Engineer: The target is a four helix bundle protein from Bacillaceae: MTIEIDRFRKLNLYKQAIRFTHQVLDWTNENLDEIGRKECVWIRKMAMDIPRSIAKAAAEINVRNKYKKLNRGKEALQKVVPVLKHYGMDDNDLSVELLKLFNGYFGLLNRKKNANRG

The starting binder is a nanobody, numbered sequentially along its chain: EVQLVESGGGVVQPGGSLRLSCAASGSTSDIAFMAWYRQAPGKQRELVALILSSGSTTSADSVKGRFTISRVNAKDTVYLQMNSLRPEDTALYYCYMVKVPNEIVSDYWGQGTLVTVSS

Co-folded model of the target and the binder:
Amino acid sequence: MTIEIDRFRKLNLYKQAIRFTHQVLDWTNENLDEIGRKECVWIRKMAMDIPRSIAKAAAEINVRNKYKKLNRGKEALQKVVPVLKHYGMDDNDLSVELLKLFNGYFGLLNRKKNANRG
Amino acid sequence: EVQLVESGGGVVQPGGSLRLSCAASGSTSDIAFMAWYRQAPGKQRELVALILSSGSTTSADSVKGRFTISRVNAKDTVYLQMNSLRPEDTALYYCYMVKVPNEIVSDYWGQGTLVTVSS
Repeated sequence: MTIEIDRFRKLNLYKQAIRFTHQVLDWTNENLDEIGRKECVWIRKMAMDIPRSIAKAAAEINVRNKYKKLNRGKEALQKVVPVLKHYGMDDNDLSVELLKLFNGYFGLLNRKKNANRG
Repeated sequence: EVQLVESGGGVVQPGGSLRLSCAASGSTSDIAFMAWYRQAPGKQRELVALILSSGSTTSADSVKGRFTISRVNAKDTVYLQMNSLRPEDTALYYCYMVKVPNEIVSDYWGQGTLVTVSS
């Protein structure tokens, strides 16, 4: 059931990324004065890049390119989370869950790449 | 058009200290923050410490109390003072800078400087 597992993981990864992005955007709207303008612009861009990168990866047929697109989303997550914690945002461990989902999907892609090579 | 050049990496014994520096060249206006990241072999890149334009700093839990990030305002140079080094701190350390001119995000990475902590 490799196809079913792959589809399930992509759907859940995207859904959790959207939830995370909404939490971040709502939080920045409520905390703009404390964050600083430049930091807020960057935070919002990083948050939106996460689901955007997942969506772009879903459109990729080539596994190597899919990996690159997903990695951009994971990097955005890893960049932004420490800044959010600095400003005191509590995400109820959603960012930890999201990172685990990314890592799980990368593992699946690596197994597919190795299987295709024989 | 910013270039980041790290220096100060090397080999040190456990319990030792190192100071990393990151010099920015080119246009350094509109900096939102600067940070240090690291990547150990076979592991993912992780944040070590960051310093905001306000001067406020934060560090990862794994290095809190041992590593301190600082910035020299006149030079746009960022330092990472690393004390009480452990073998698990062995990694390639990268400088990272974020600029937001006219609300457009630009980010820059250095090439990295290697820190090895071993007996």

Analyst: All structures and binding changes here are computed rather than measured, reflecting how a structure prediction model rates each variant's interface.

Engineer: The first design is D30->N in the binder's CDR1, where the aspartate forms a salt bridge with target K38. What happens without the charge?

Analyst: Predicted affinity is about the same, so the starting sequence remains the running best. N30 only grazes K38, and binder Y37 loses contact with target K79. The salt bridge appears to contribute little.

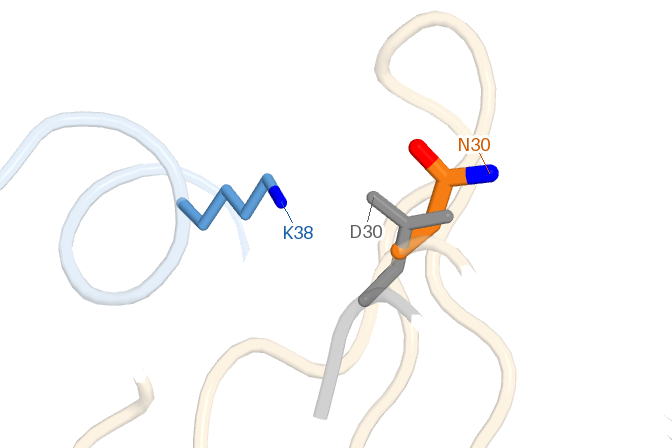
D30->N is shown beside target K38, with the old side chain gray, the new one orange and the target blue. Each close-up shows one of several predicted models, with close polar atoms joined by dashes; the description keeps to bonds found in a majority of the models.

Engineer: What about T58->S in CDR2? The threonine rests against target H86.

Analyst: It scores level with the running best and is not kept. The serine hydrogen-bonds to H86, perhaps making up for the packing lost with the methyl group.

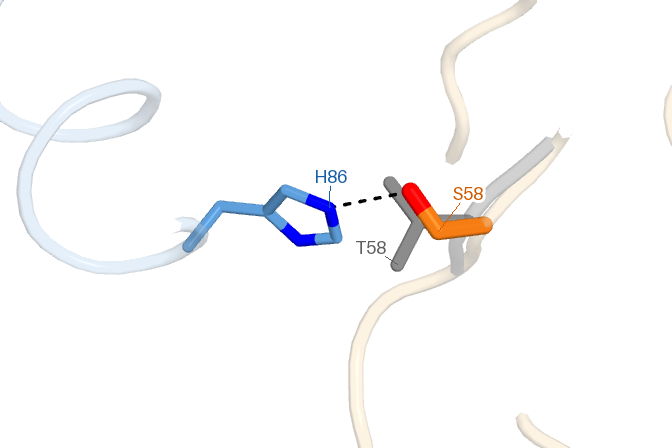
T58->S is shown at target H86, with the old binder laid onto the new pose.

Engineer: S106->D adds a negative charge to CDR3, at a position with no consistent target contact. Does that matter?

Analyst: The model sees no real change. The aspartate finds no steady partner either, which probably explains why.

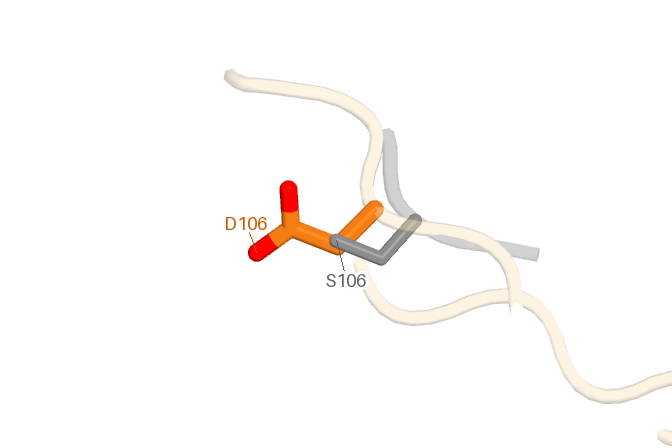
S106->D is shown with no target residue close enough to draw.

Engineer: Next come A32->L in CDR1 and V105->T in CDR3. The alanine touches target K38, and the valine lies against target V41, W42 and K45.

Analyst: Together they give a large predicted loss. L32 reaches target K38, E39 and W42, while T105 keeps the valine's partners. The leucine may crowd the interface, or the threonine's hydroxyl may sit poorly on a nonpolar surface, but the two effects cannot be separated.

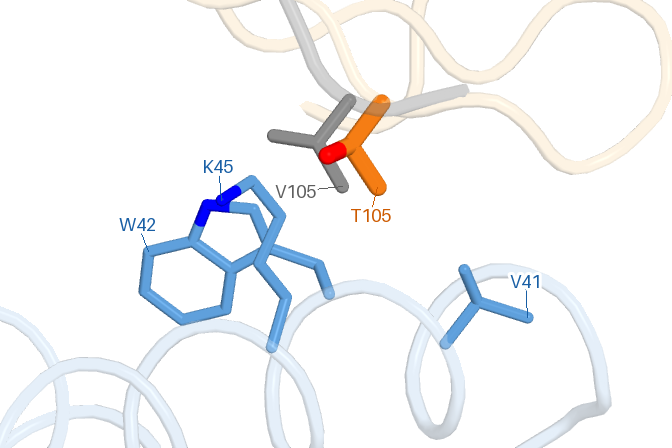
V105->T is shown with target V41, W42 and K45.

Engineer: How does V100->E fare? This CDR3 valine sits against target K38 and V41.

Analyst: Predicted affinity is lower. The glutamate keeps both contacts and adds a hydrogen bond to the backbone of target W42, while binder D30 loses its bridge to K38. Partly burying a carboxylate likely costs more than the new bond repays.

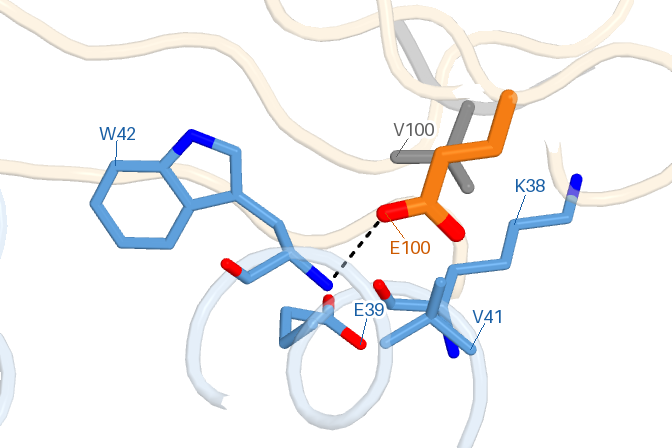
V100->E is shown among target K38, E39, V41 and W42.

Engineer: Back in CDR1, D30->F replaces the aspartate that pairs with target K38 by an aromatic ring. What follows?

Analyst: The design is about as likely to bind, by the model, and is not kept. The ring hardly reaches K38. With both asparagine and phenylalanine tolerated, position 30 looks peripheral.

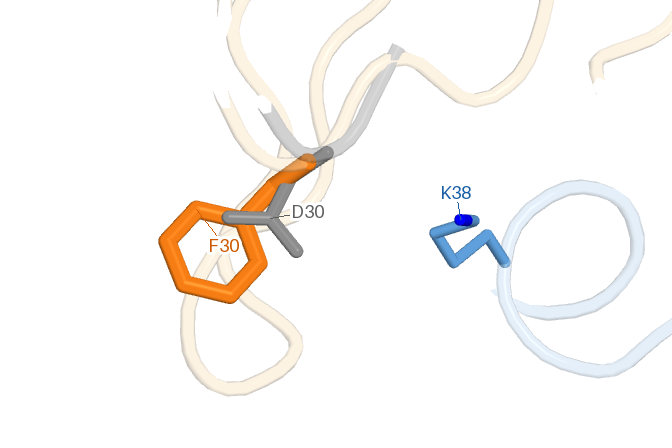
D30->F is shown near target K38.

Engineer: What about F33->A in CDR1 with V105->P? The phenylalanine leans on target W42, and the valine on V41, W42 and K45.

Analyst: The pair scores below the running best. A33 still touches W42, but P105 retains only V41 and K45. Binder L50 now meets W42, and target K38 gains a backbone hydrogen bond from binder I31 while losing its bridge to D30. Thinner cover over the tryptophan, or proline constraining the loop, could be responsible.

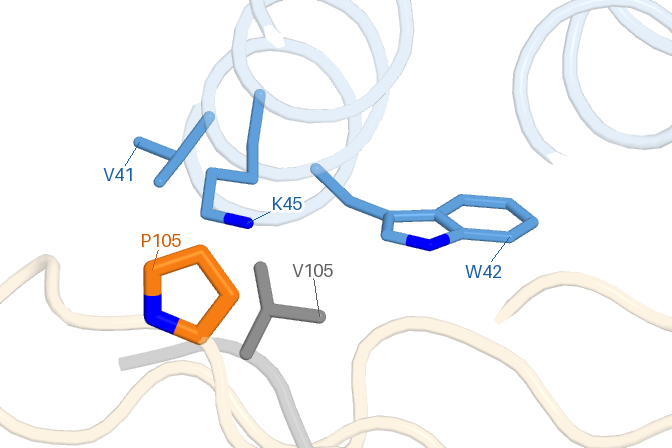
V105->P is shown with target V41, W42 and K45.

Engineer: Now T58->S is combined with V98->A in CDR3. The threonine contacts target H86, and the valine target W42.

Analyst: That is a predicted gain, and the design becomes the running best. S58 and A98 keep those partners. Binder A32 picks up target E39, while binder D30 and W109 lose their contacts with target K38 and K79, respectively. Since T58->S alone was neutral, V98->A probably matters, by itself or with the serine. A smaller side chain may let W42 settle more comfortably.

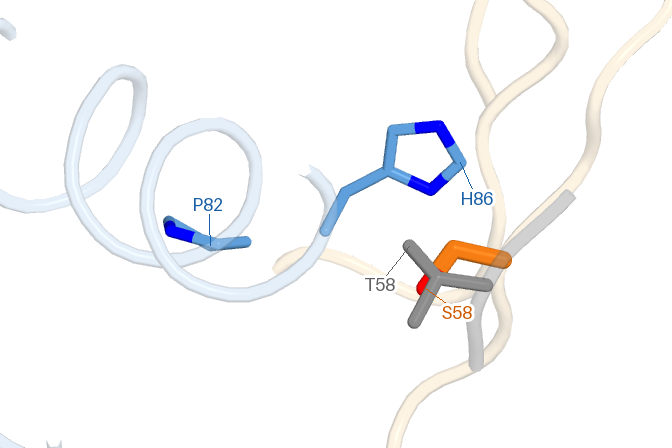
T58->S is shown beside target P82 and H86.

Engineer: On that background, the next design has S53->K in CDR2 and V100->I. The serine hydrogen-bonds to target E39, and the valine touches target K38 and V41.

Analyst: Predicted affinity is far lower. K53 scarcely meets E39 despite their opposite charges, and I100 shifts to V41 and W42, although binder D30 regains its bridge to K38. The lost hydrogen bond or the extra bulk at either position may be to blame.

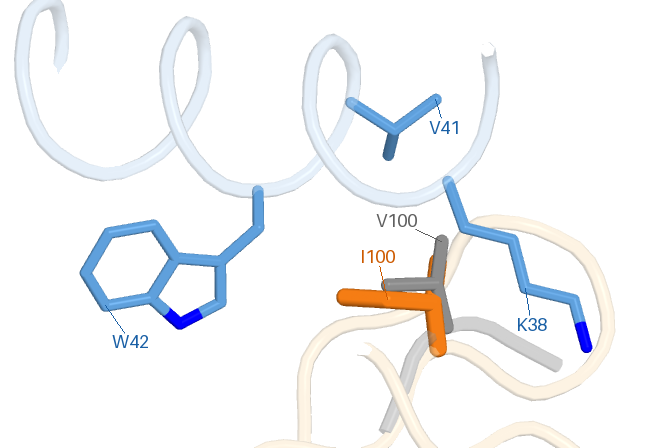
V100->I is shown with target K38, V41 and W42.

Engineer: D107->E lengthens a CDR3 acid that forms a salt bridge with target K79. What does one methylene do?

Analyst: It makes the design more likely to bind, by the model, and joins the running best. E107 keeps the bridge. Target H86 gains a contact with binder L50 and a hydrogen bond from S58, while binder Q44 loses a hydrogen bond to target K74 and binder E103 leaves target V41. The longer reach may preserve the charge pair while letting CDR2 seat better.

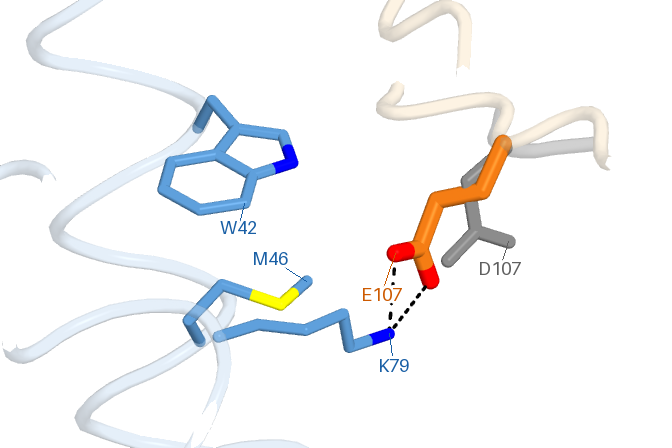
D107->E is shown with target W42, M46 and K79.

Engineer: And E103->W in CDR3, where the glutamate forms a salt bridge with target R37?

Analyst: Predicted affinity is essentially unchanged, so E103 stays. The tryptophan spreads over target R37, K38 and V41, and binder I31 loses its backbone hydrogen bond to K38. Broad packing plausibly offsets the missing polar interactions.

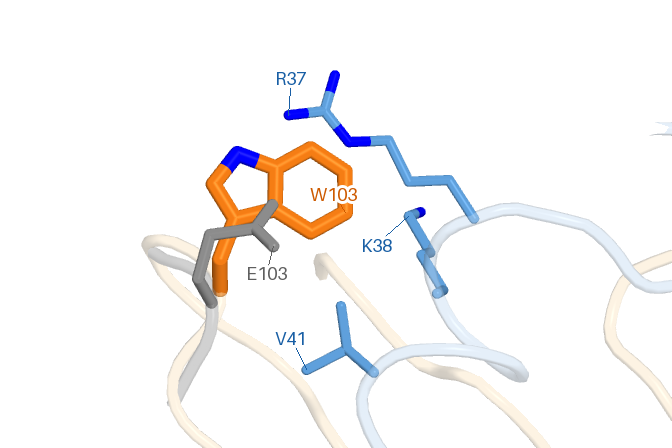
E103->W is shown against target R37, K38 and V41.

Engineer: E107->Y puts an aromatic residue in place of the acid paired with target K79. How does that compare?

Analyst: It scores far below the running best. The tyrosine makes no stable target contact, and binder S58 loses its hydrogen bond to target H86. Here nothing replaces the salt bridge, which suggests that an acid facing K79 is an important anchor.

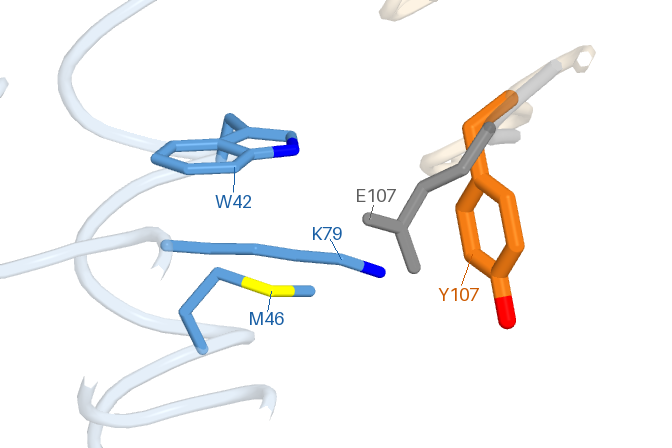
E107->Y is shown with target W42, M46 and K79.

Engineer: What about L52->M in CDR2? The leucine lies against target H86 and Y87.

Analyst: Predicted affinity is higher, and the mutation is carried into the running best. Methionine holds both contacts and also reaches target E39. Its flexible, unbranched chain probably follows this surface better.

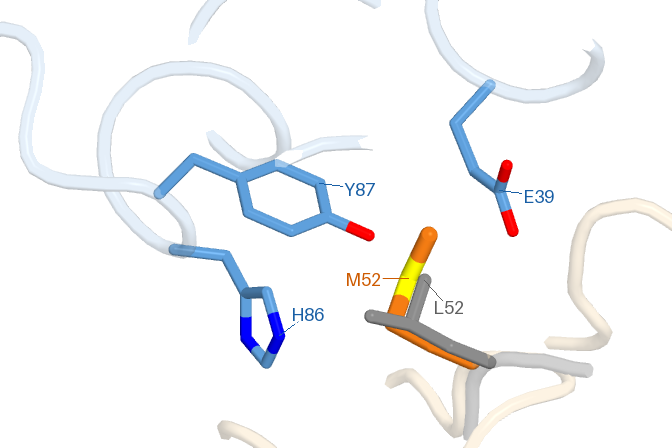
L52->M is shown among target E39, H86 and Y87.

Engineer: Then come M52->Y and V105->M. The methionine touches target E39, H86 and Y87, and the valine target V41, W42 and K45.

Analyst: The result is a predicted loss. Y52 trades E39 for target V83, and M105 loses V41. Binder F33 and L50 both leave V83, and L50 also leaves H86, though binder W109 regains target K79. Either larger side chain could be displacing neighbours that already fit.

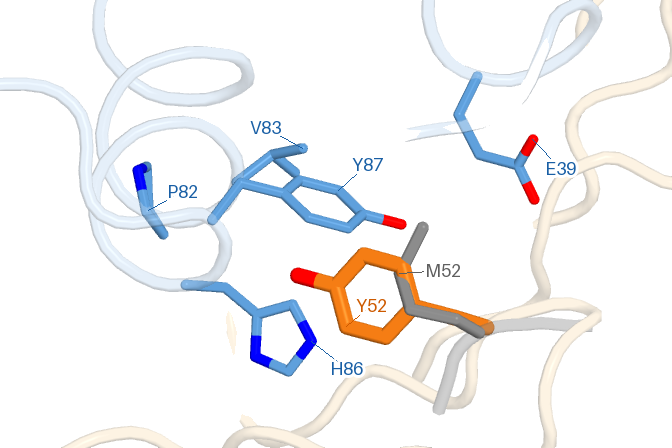
M52->Y is shown with target E39, P82, V83, H86 and Y87.

Engineer: How about L50->H with T57->H, both in CDR2? The leucine contacts target V83 and H86, while the threonine only brushes H86.

Analyst: By the model, this design is much less likely to bind. H50 keeps only V83, and H57 remains marginal. Binder M52 moves from H86 to V83, S58 loses its hydrogen bond to H86, and binder Y96 leaves target W42. Disruption around H86 is a likely cause, though neither mutation is isolated.

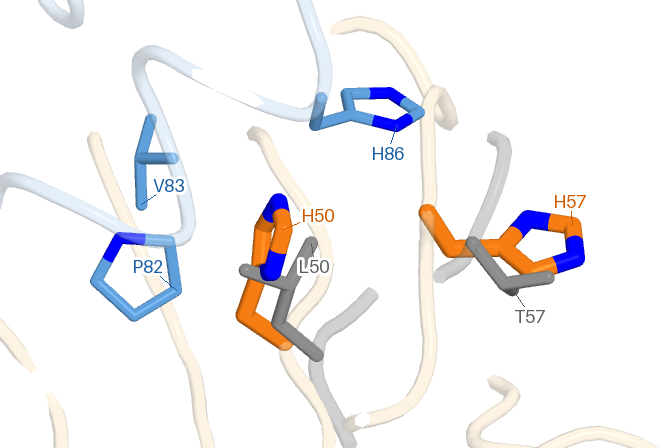
L50->H and T57->H are shown near target P82, V83 and H86.

Engineer: E103->K reverses the charge of the glutamate paired with target R37. What is the effect?

Analyst: It brings a large predicted loss. The lysine merely skims target K38 and E39, and binder I31 loses its backbone hydrogen bond to K38. Tryptophan gave up the same bridge and bond without penalty, so the likely trouble is repulsion from R37 and K38 with no compensating packing.

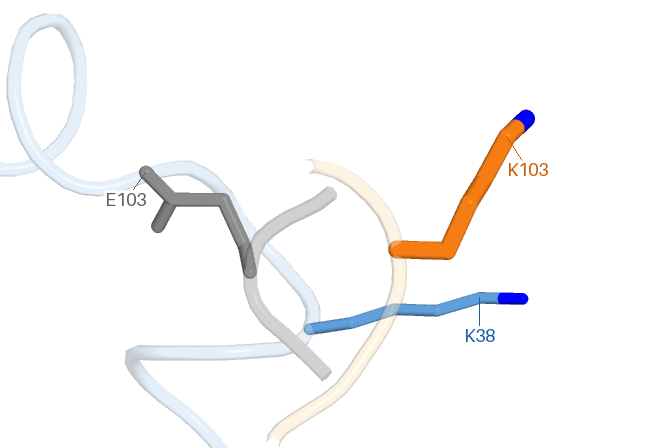
E103->K is shown near target K38, with the old binder laid onto the new pose.

Engineer: Which design is best overall?

Analyst: The one carrying L52->M, T58->S, V98->A and D107->E. It scores far above the start, and its interface is confidently predicted. Its sequence is: EVQLVESGGGVVQPGGSLRLSCAASGSTSDIAFMAWYRQAPGKQRELVALIMSSGSTSSADSVKGRFTISRVNAKDTVYLQMNSLRPEDTALYYCYMAKVPNEIVSEYWGQGTLVTVSS

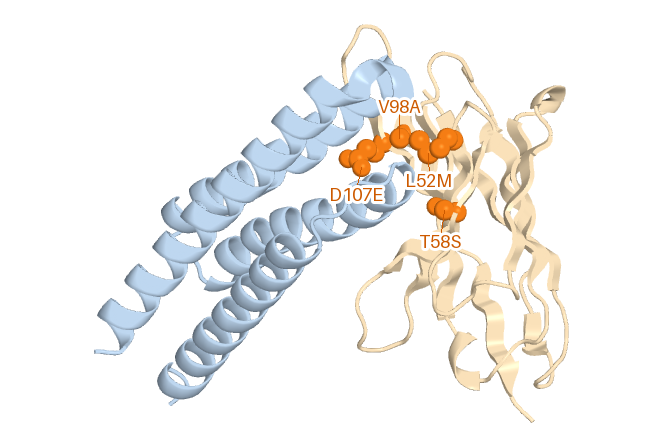
The final complex is shown with the target pale blue, the binder pale orange and the side chains that differ from the start as orange spheres.

Engineer: What does this target want from a binder?

Analyst: The predictions favor closely fitted packing on two helical patches. Around target V41 and W42, that means aromatic residues at binder F33 and Y96 and compact nonpolar ones at A32, A98, V100 and V105. Around target V83, H86 and Y87, it means hydrophobic L50 and flexible M52, with binder S56 and S58 hydrogen-bonding to H86. Binder S53 supplies another hydrogen bond, to target E39.

They also favor an acid at binder 107 facing target K79, with glutamate preferred over aspartate. Position 103 accepts glutamate or tryptophan beside target R37, while 30 and 106 tolerate the mutations tried.

The clearest things to avoid are lysine at 103, glutamate at 100 and losing the acid at 107. Designs that change A32, F33, L50, S53 or V105 also score lower, but each carries a second mutation, so those individual preferences are less certain.